# A minibinder against a DUF971 domain-containing protein

A tyrosine stands out from a strand of the target, a DUF971 domain-containing protein from Blastocatellia bacterium. Around it lie valine, isoleucine and histidine side chains, and nearby runs a loop bearing a glutamate and a tryptophan. The binder is a helical minibinder of 66 residues. None of these binders has been made or assayed, so all structures and binding effects are predictions.

Target sequence: MNAHAAVRPRAIKKIGASELHILWSDGHTSIYRASYLRRHCRCALCVDEWTGRPLLAPEAIPDDLTIVSVELVGQYALHFQWSDGHSTGIYPFAQLRALCPCEQCAGASSSHAPLT

Starting binder: SEELIKELKELKEIAENEGAPGYLYQDLEEFLKYIEEEGGPSRKDMKKFLEIAQENLKIFLKKKNQ

The two are predicted to dock like this:
């Protein structure tokens, strides 16, 4: 239960045009498709604040979306420029770590209730 | 700096008064708390966050006027 022991990126690498690899301070490596991250954007263009619904259908985001650039915002977040021209999203490190799509992380959070 | 913090607080107040997106308001609130913690953001980081938050509010207000 480490709400304040924030994981931080130790390394962030853009691999090819469409993948982001983050090595976290907890030793975990996350691999993200650009399109996956883009579909999870929660900025004012992407989410209706009153209903909580995504404003774009997942199909509107191409699978081959690329990362034009990625920048740090302090020790808090990443800011992306996407190949579709979108750049209004901020991704706090806590959000990025929680979004890790690997089988270990996805299985623990999405596939079933806790074993205990 | 005090100037950037004042701008961030004003932006949060505007967002609240206009019924702006909950994520924008939440992000502003959390970032302002981060500023007050030990090892908070640099001036450069605050300016970057402010720019992005301003863009989001502008988008929200533009949609609200449709």
């Amino acid at each position: 239960m480490n709400a304040h022991a924030a994981v931080r990126p130790r390394a962030i690498k853009k691999i090819g045009a469409s993948e982001l690899h983050i090595l976290w301070s907890d030793g975990h490596t996350s691999i993200y498709r650009a399109s996956y991250l883009r579909r999870h954007c929660r900025c004012a263009l992407c989410v209706d604040e009153w209903t909580g619904r995504p404003l774009l259908a997942p199909e509107a985001i191409p699978d081959d979306l690329t990362i034009v650039s990625v920048e740090l915002v302090g020790q808090y977040a990443l800011h992306f420029q996407w190949s579709d021209g979108h750049s209004t999203g901020i991704y706090p490190f806590a959000q990025l770590r929680a979004l890790c799509p690997c089988e270990q992380c996805a299985g623990a959070s999405s596939s079933h209730a806790p074993l205990t | 700096s005090e100037e950037l913090i004042k701008e961030l607080k004003e932006l949060k107040e505007i967002a609240e008064n206009e019924g702006a997106p909950g994520y924008l308001y939440q992000d502003l609130e959390e970032f302002l708390k981060y500023i007050e913690e030990e090892g908070g953001p640099s001036r450069k980081d605050m300016k970057k966050f402010l720019e992005i938050a301003q863009e989001n509010l502008k988008i929200f207000l533009k949609k609200k006027n449709q």

In the starting model, the binder's second helix lies against the target's Arg42 and that tyrosine, Tyr76. Its third helix runs from the target's Gly74, past His79 and Ile90, to Ala44. Each trial modifies the running best and is compared with it.

## The Arg42 loop and the Ile90 patch

Trial 1 combines Tyr23Gln with Phe49Trp and is predicted to bind worse than the starting design. Gln23 keeps the packing on the target's Arg42 and the backbone hydrogen bond to target Glu49, but no longer reaches Val47. In the binder's third helix, Trp49 stays on the target's Ile90 while trading Tyr76 for Val73. Either lost contact could matter.

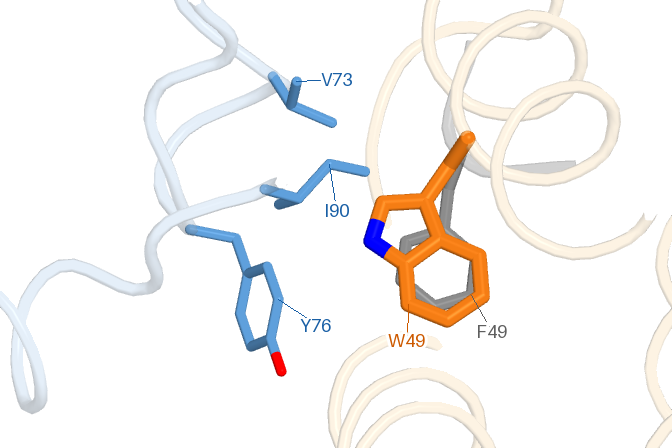
Phe49Trp beside the target's Val73, Tyr76 and Ile90, with the old side chain gray, the new one orange and target residues blue. In every panel, a dashed line is a polar contact in that particular model; some don't hold up in repeat predictions, and the text doesn't count them.

Trial 2 makes Tyr23Pro alone, and predicted affinity increases. Like tyrosine, proline packs on the target's Arg42 and Val47, but it has no backbone NH, and the hydrogen bond to target Glu49 disappears. The contacts therefore do not explain the gain. Position 23 begins the second helix, where proline's rigid ring may favor the bound shape. This design becomes the running best.

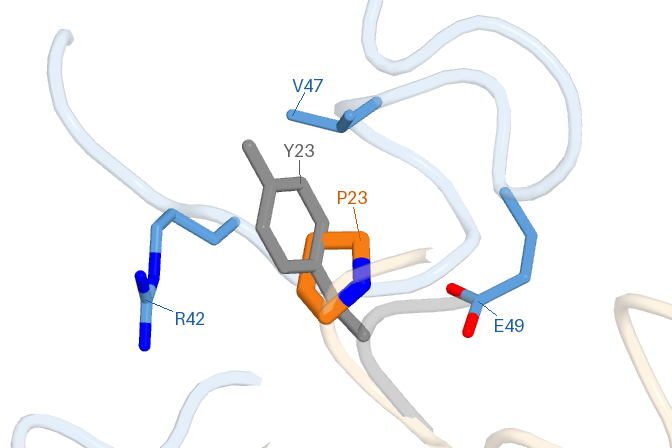
Tyr23Pro with the target's Arg42, Val47 and Glu49.

With Glu30Met and Ile52Ala, trial 3 scores far below the running best. Met30 still touches the target's Tyr76 but gives up glutamate's hydrogen bond to it. Ile52, in the third helix, spans the target's His79 and Ile90, whereas the short alanine reaches only Ile90. A new contact between binder Asp45 and target Val73 does not make up for these changes.

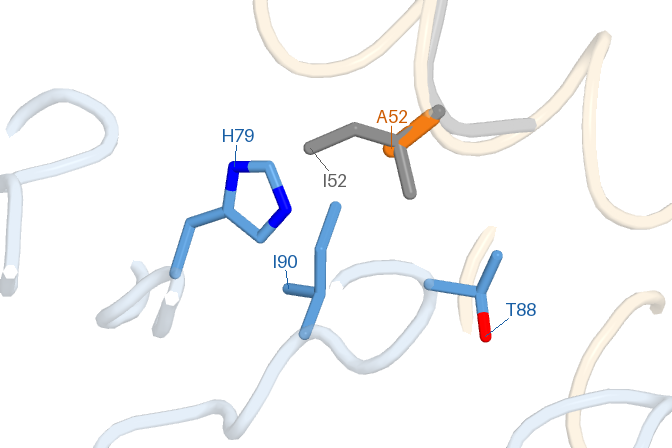
Ile52Ala with the target's His79, Thr88 and Ile90.

Trial 4 pairs Glu30Pro with Phe49Leu and is predicted to destabilize the complex severely. The binder can no longer be placed reliably, so its new contacts are unknown. Proline may distort the middle of the second helix, and leucine may be a poor substitute for a ring that rests on the target's Val73, Tyr76 and Ile90.

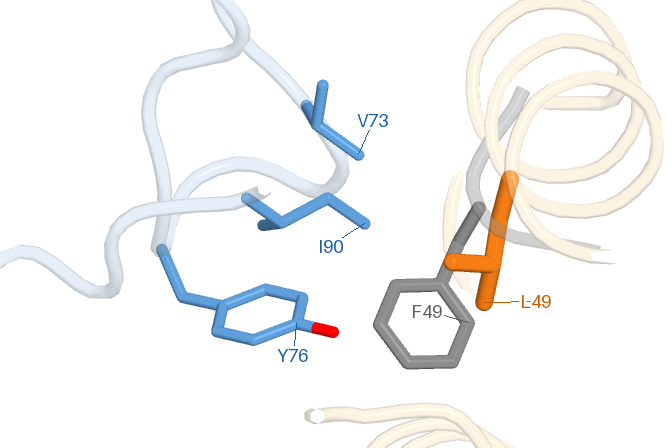
Phe49Leu with the target's Val73, Tyr76 and Ile90.

Ile52Ser, the only substitution in trial 5, is predicted to bind far worse, again with no dependable binding mode. A small polar side chain replaces the branched hydrocarbon that covers the target's His79 and Ile90. Together with the alanine variant, this suggests that position 52 needs nonpolar bulk.

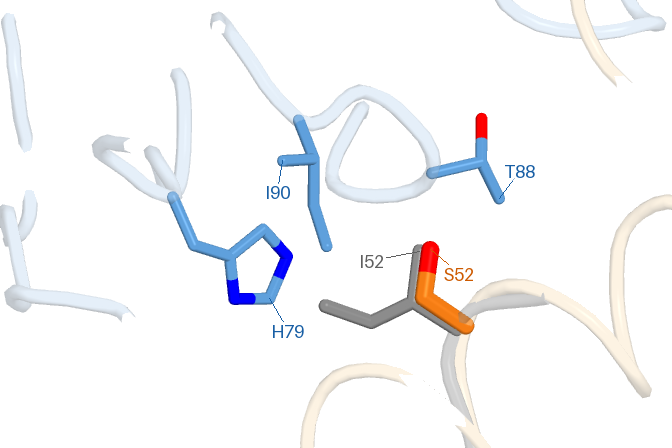
Ile52Ser with the target's His79, Thr88 and Ile90.

In trial 6, Glu18Asp and Phe49Met together decrease predicted affinity. Position 18, in the first helix, only grazes the target's Trp50 with either acid. Met49 keeps the target's Ile90 but loses Val73 and Tyr76. That makes it the likelier cause, since a flexible chain offers less surface than a flat ring.

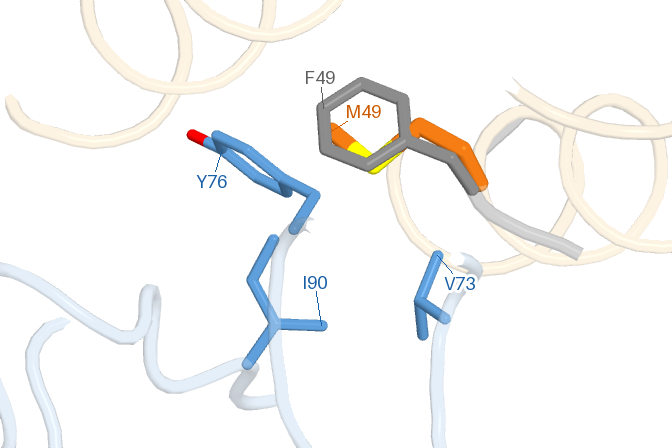
Phe49Met with the target's Val73, Tyr76 and Ile90.

## From Trp50 to the Val73 strand

Trial 7 introduces Lys64Tyr and scores about level with the running best. Near the binder's C-terminus, lysine lies against the target's Trp50, while tyrosine makes only glancing contact. This peripheral packing seems to count for little, and Lys64 stays.

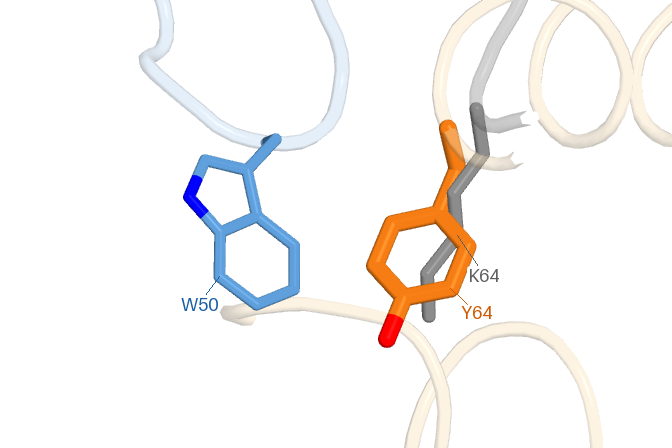
Lys64Tyr with the target's Trp50.

Leu24Tyr and Phe49Gln, in trial 8, are predicted to destabilize the complex greatly, and the binder's placement becomes uncertain. Leu24, early in the second helix, hydrogen-bonds to target Glu49 through its backbone, and a bulkier side chain could disturb that arrangement. Gln49 would put a polar amide on the largely nonpolar patch of the target's Val73, Tyr76 and Ile90. Their separate effects are unknown.

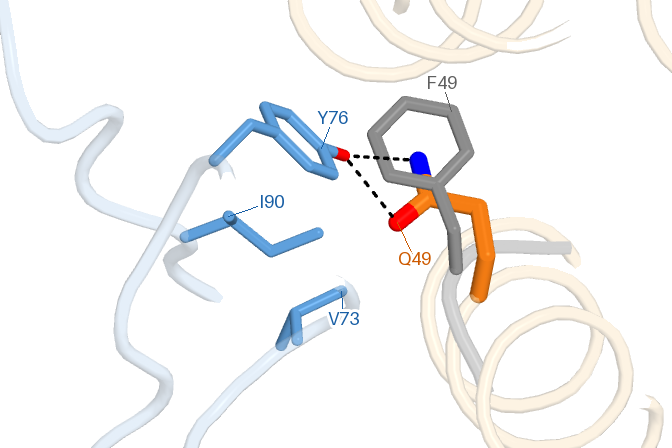
Phe49Gln with the target's Val73, Tyr76 and Ile90.

Trial 9 carries Asp45Tyr and Glu55Leu, both in the third helix, and predicted affinity decreases sharply. Binder Asp45 hydrogen-bonds to the backbone of the target's Gly74. Tyrosine loses that bond, although it spreads over Leu72, Val73 and Gly74. Position 55 packs on the target's Thr88 before and after, which suggests that the lost polar anchor outweighs the wider packing.

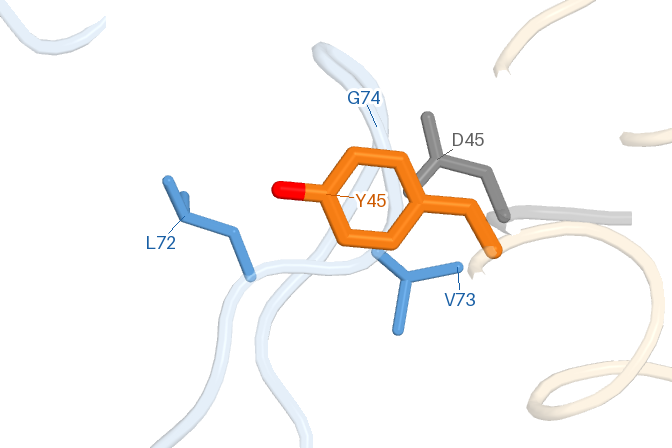
Asp45Tyr with the target's Leu72, Val73 and Gly74.

For trial 10, the substitutions are Tyr25Leu and Lys48Tyr, and predicted binding is essentially unchanged. Position 25, in the second helix, loses a faint contact with target Glu49. Tyr48, in the third, keeps lysine's packing on the target's Glu71, Val73 and His79 and a hydrogen bond to His79, but cannot form the salt bridge to Glu71. That charge pair appears dispensable. Neither substitution is carried forward.

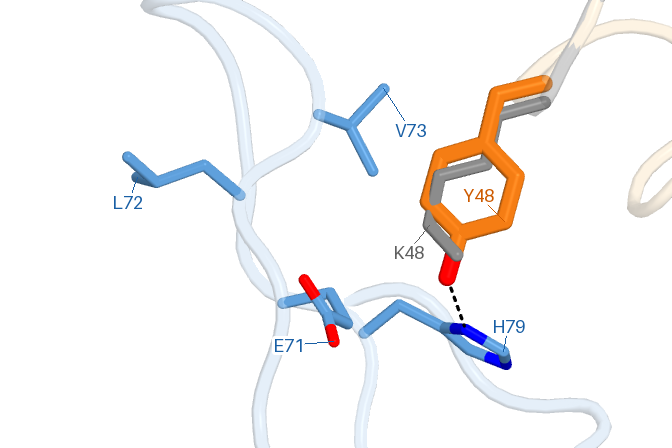
Lys48Tyr with the target's Glu71, Leu72, Val73 and His79.

Trial 11 makes the single substitution Phe31Leu and scores far below the running best. Phe31 packs from the second helix onto the target's Tyr76, and with leucine no trustworthy complex emerges. Hydrophobicity alone seems insufficient here. The ring's size and flat face may be needed to seat Tyr76 or to support the binder's own fold.

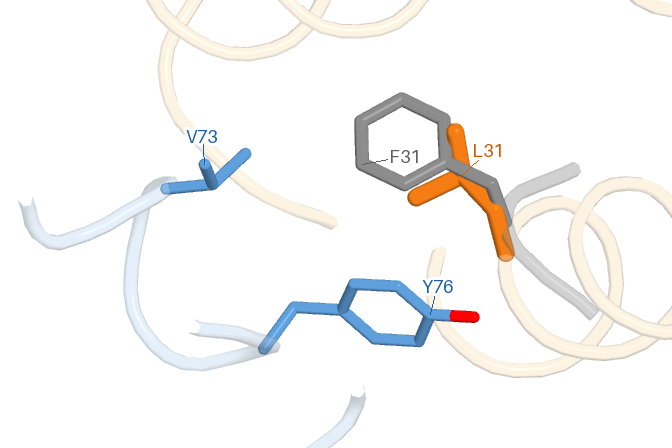
Phe31Leu with the target's Val73 and Tyr76.

Pro21Arg and Lys48Leu make up trial 12, which is predicted to bind far better. Pro21, in the loop before the second helix, only brushes target Glu49, whereas Arg21 forms a backbone-to-backbone hydrogen bond with it. Binder Gly22 gains a backbone hydrogen bond to the same residue, Leu24 packs against it, and Asp27 gains a hydrogen bond to the target's Tyr76. Leu48 gives up the salt bridge and all contact with the target's His79, but keeps packing on Glu71 and Val73.

Removing proline may let the loop settle onto the target, and leucine may suit the nonpolar Val73, but neither substitution is tried alone. Both enter the running best.

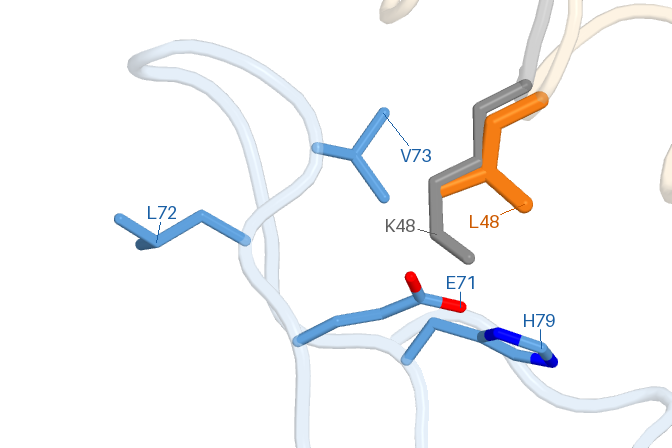
Lys48Leu with the target's Glu71, Leu72, Val73 and His79.

Trial 13 applies Asp45Met and Leu48Gly, and predicted affinity decreases greatly. Met45 touches the target's Gly74 and Gln75 but lacks the backbone hydrogen bond, as Tyr45 did. Gly48 has no side chain, hardly reaches the target's Val73 and may loosen the helix. The target's Tyr76 also loses its hydrogen bond with binder Asp27 and all contact with Glu30. New packing of binder Phe49 on Tyr76, and of Asn56 on target Cys43, does not compensate.

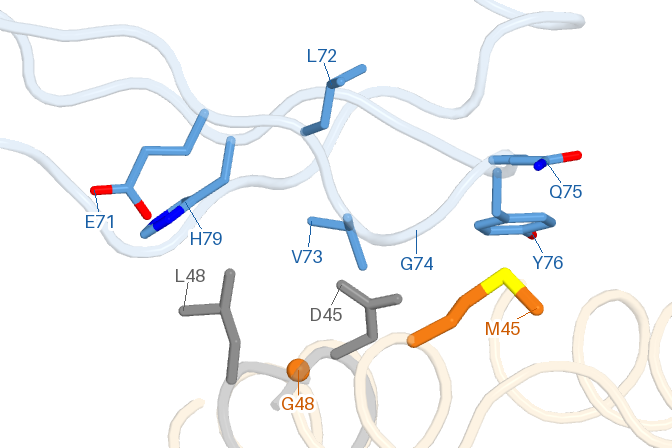
Asp45Met and Leu48Gly with the target's Glu71, Leu72, Val73, Gly74, Gln75, Tyr76 and His79.

## The Trp50 loop and the Tyr76 side chain

Trial 14 joins Leu8Ile with Phe60Leu and is predicted to stabilize the complex. Position 8, in the first helix, has no lasting target contact in either form. Leu60, late in the third helix, packs on the target's Glu49 and Trp50 as phenylalanine does. Trp50 gains a hydrogen bond from the backbone of binder Glu18 and packing from Ala20. Meanwhile, binder Leu24 stops packing on target Glu49, and Glu30 loses its hydrogen bond to Tyr76.

The smaller leucine may let the binder close around Trp50, although Ile8 could also act through the fold. The pair is carried forward.

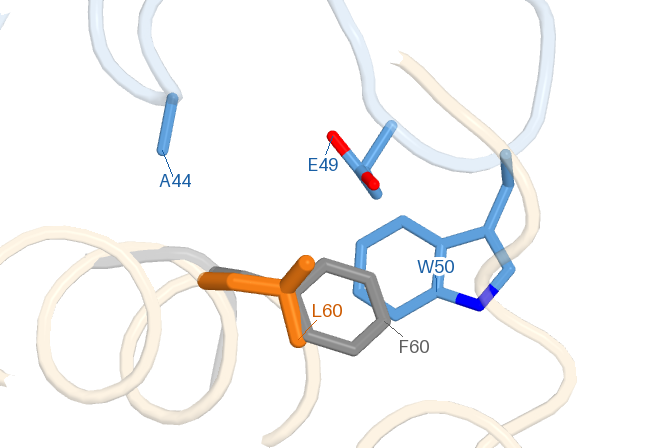
Phe60Leu with the target's Ala44, Glu49 and Trp50.

Asp27Met, in trial 15, leaves predicted affinity about where it was. Methionine keeps aspartate's packing from the second helix onto the target's Tyr76 and Ile90. It loses the hydrogen bond to Tyr76, but binder Glu30 regains one, which might offset the loss. The running best keeps Asp27.

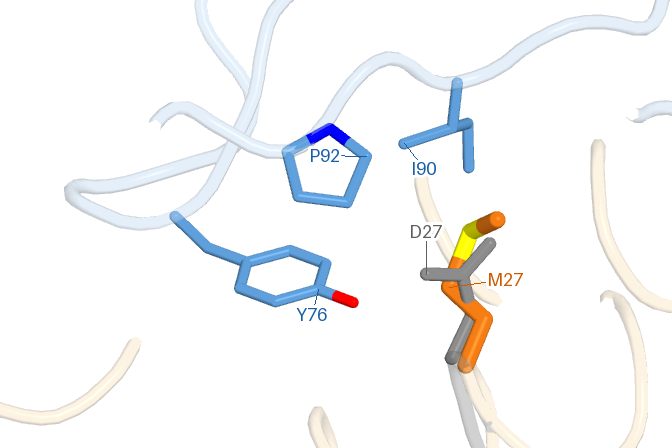
Asp27Met with the target's Tyr76, Ile90 and Pro92.

Trial 16 combines Asp27Met with Glu30Asp and scores about the same as the running best. Both residues pack on the target's Tyr76, Met27 still touches Ile90, and binder Ile52 picks up target Thr88. Neither position now hydrogen-bonds to Tyr76, so that bond seems optional in this design. The pair is not adopted.

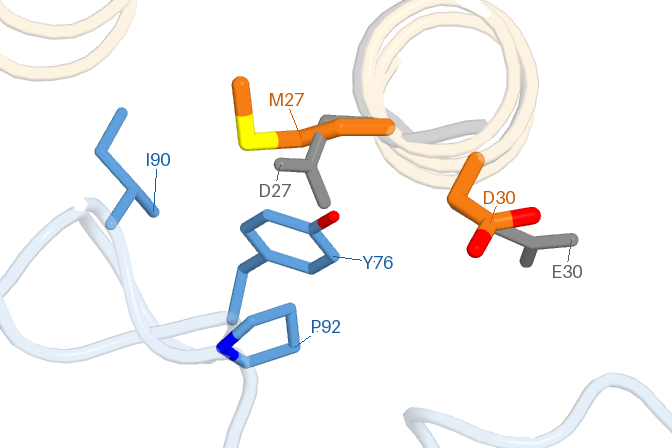
Asp27Met and Glu30Asp with the target's Tyr76, Ile90 and Pro92.

## The whole interface

The overall best is the design from trial 14, carrying Leu8Ile, Pro21Arg, Tyr23Pro, Lys48Leu and Phe60Leu. It is predicted to bind far better than the starting design, and its interface is modelled with confidence.

Final binder: SEELIKEIKELKEIAENEGARGPLYQDLEEFLKYIEEEGGPSRKDMKLFLEIAQENLKILLKKKNQ

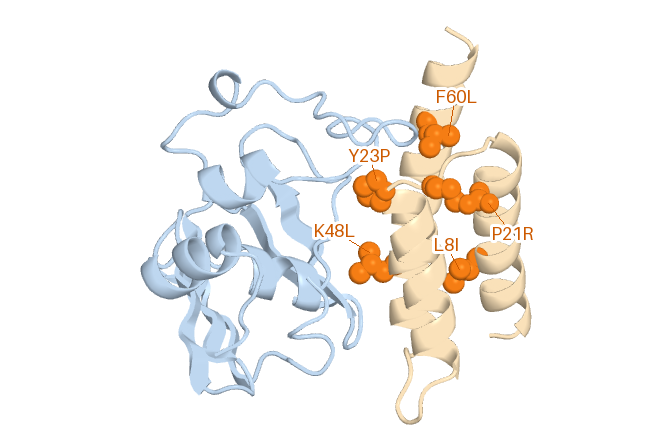
The final complex, with the target pale blue, the binder pale orange and the side chains that differ from the start as orange spheres.

The predictions favor a nonpolar center on the binder, with Phe31 against the target's Tyr76, Ile52 across His79 and Ile90, and Phe49 on Val73 and Ile90. Positions 31 and 52 have the clearest support, from single substitutions. Every replacement of Phe49 scores lower, but always alongside another change. At the strand's edge, the predictions favor binder Asp45 bonding to the backbone of target Gly74, with leucine at position 48, though leucine's own contribution is not isolated.

On the target's loop, they favor binder Pro23 against Arg42 and Val47, and a backbone free to hydrogen-bond with Glu49 and Trp50, as in the design with Arg21 and Leu60. Binder Asn56 and Lys63 bond to the backbone of target Ala44 but are never varied. Positions 27 and 64 tolerate the changes tried.

The predictions argue against small or polar side chains in the nonpolar center, leucine at position 31, and trading the Asp45 hydrogen bond for bulk. Designs with proline or glycine in mid-helix also score far lower, although both carry a second substitution.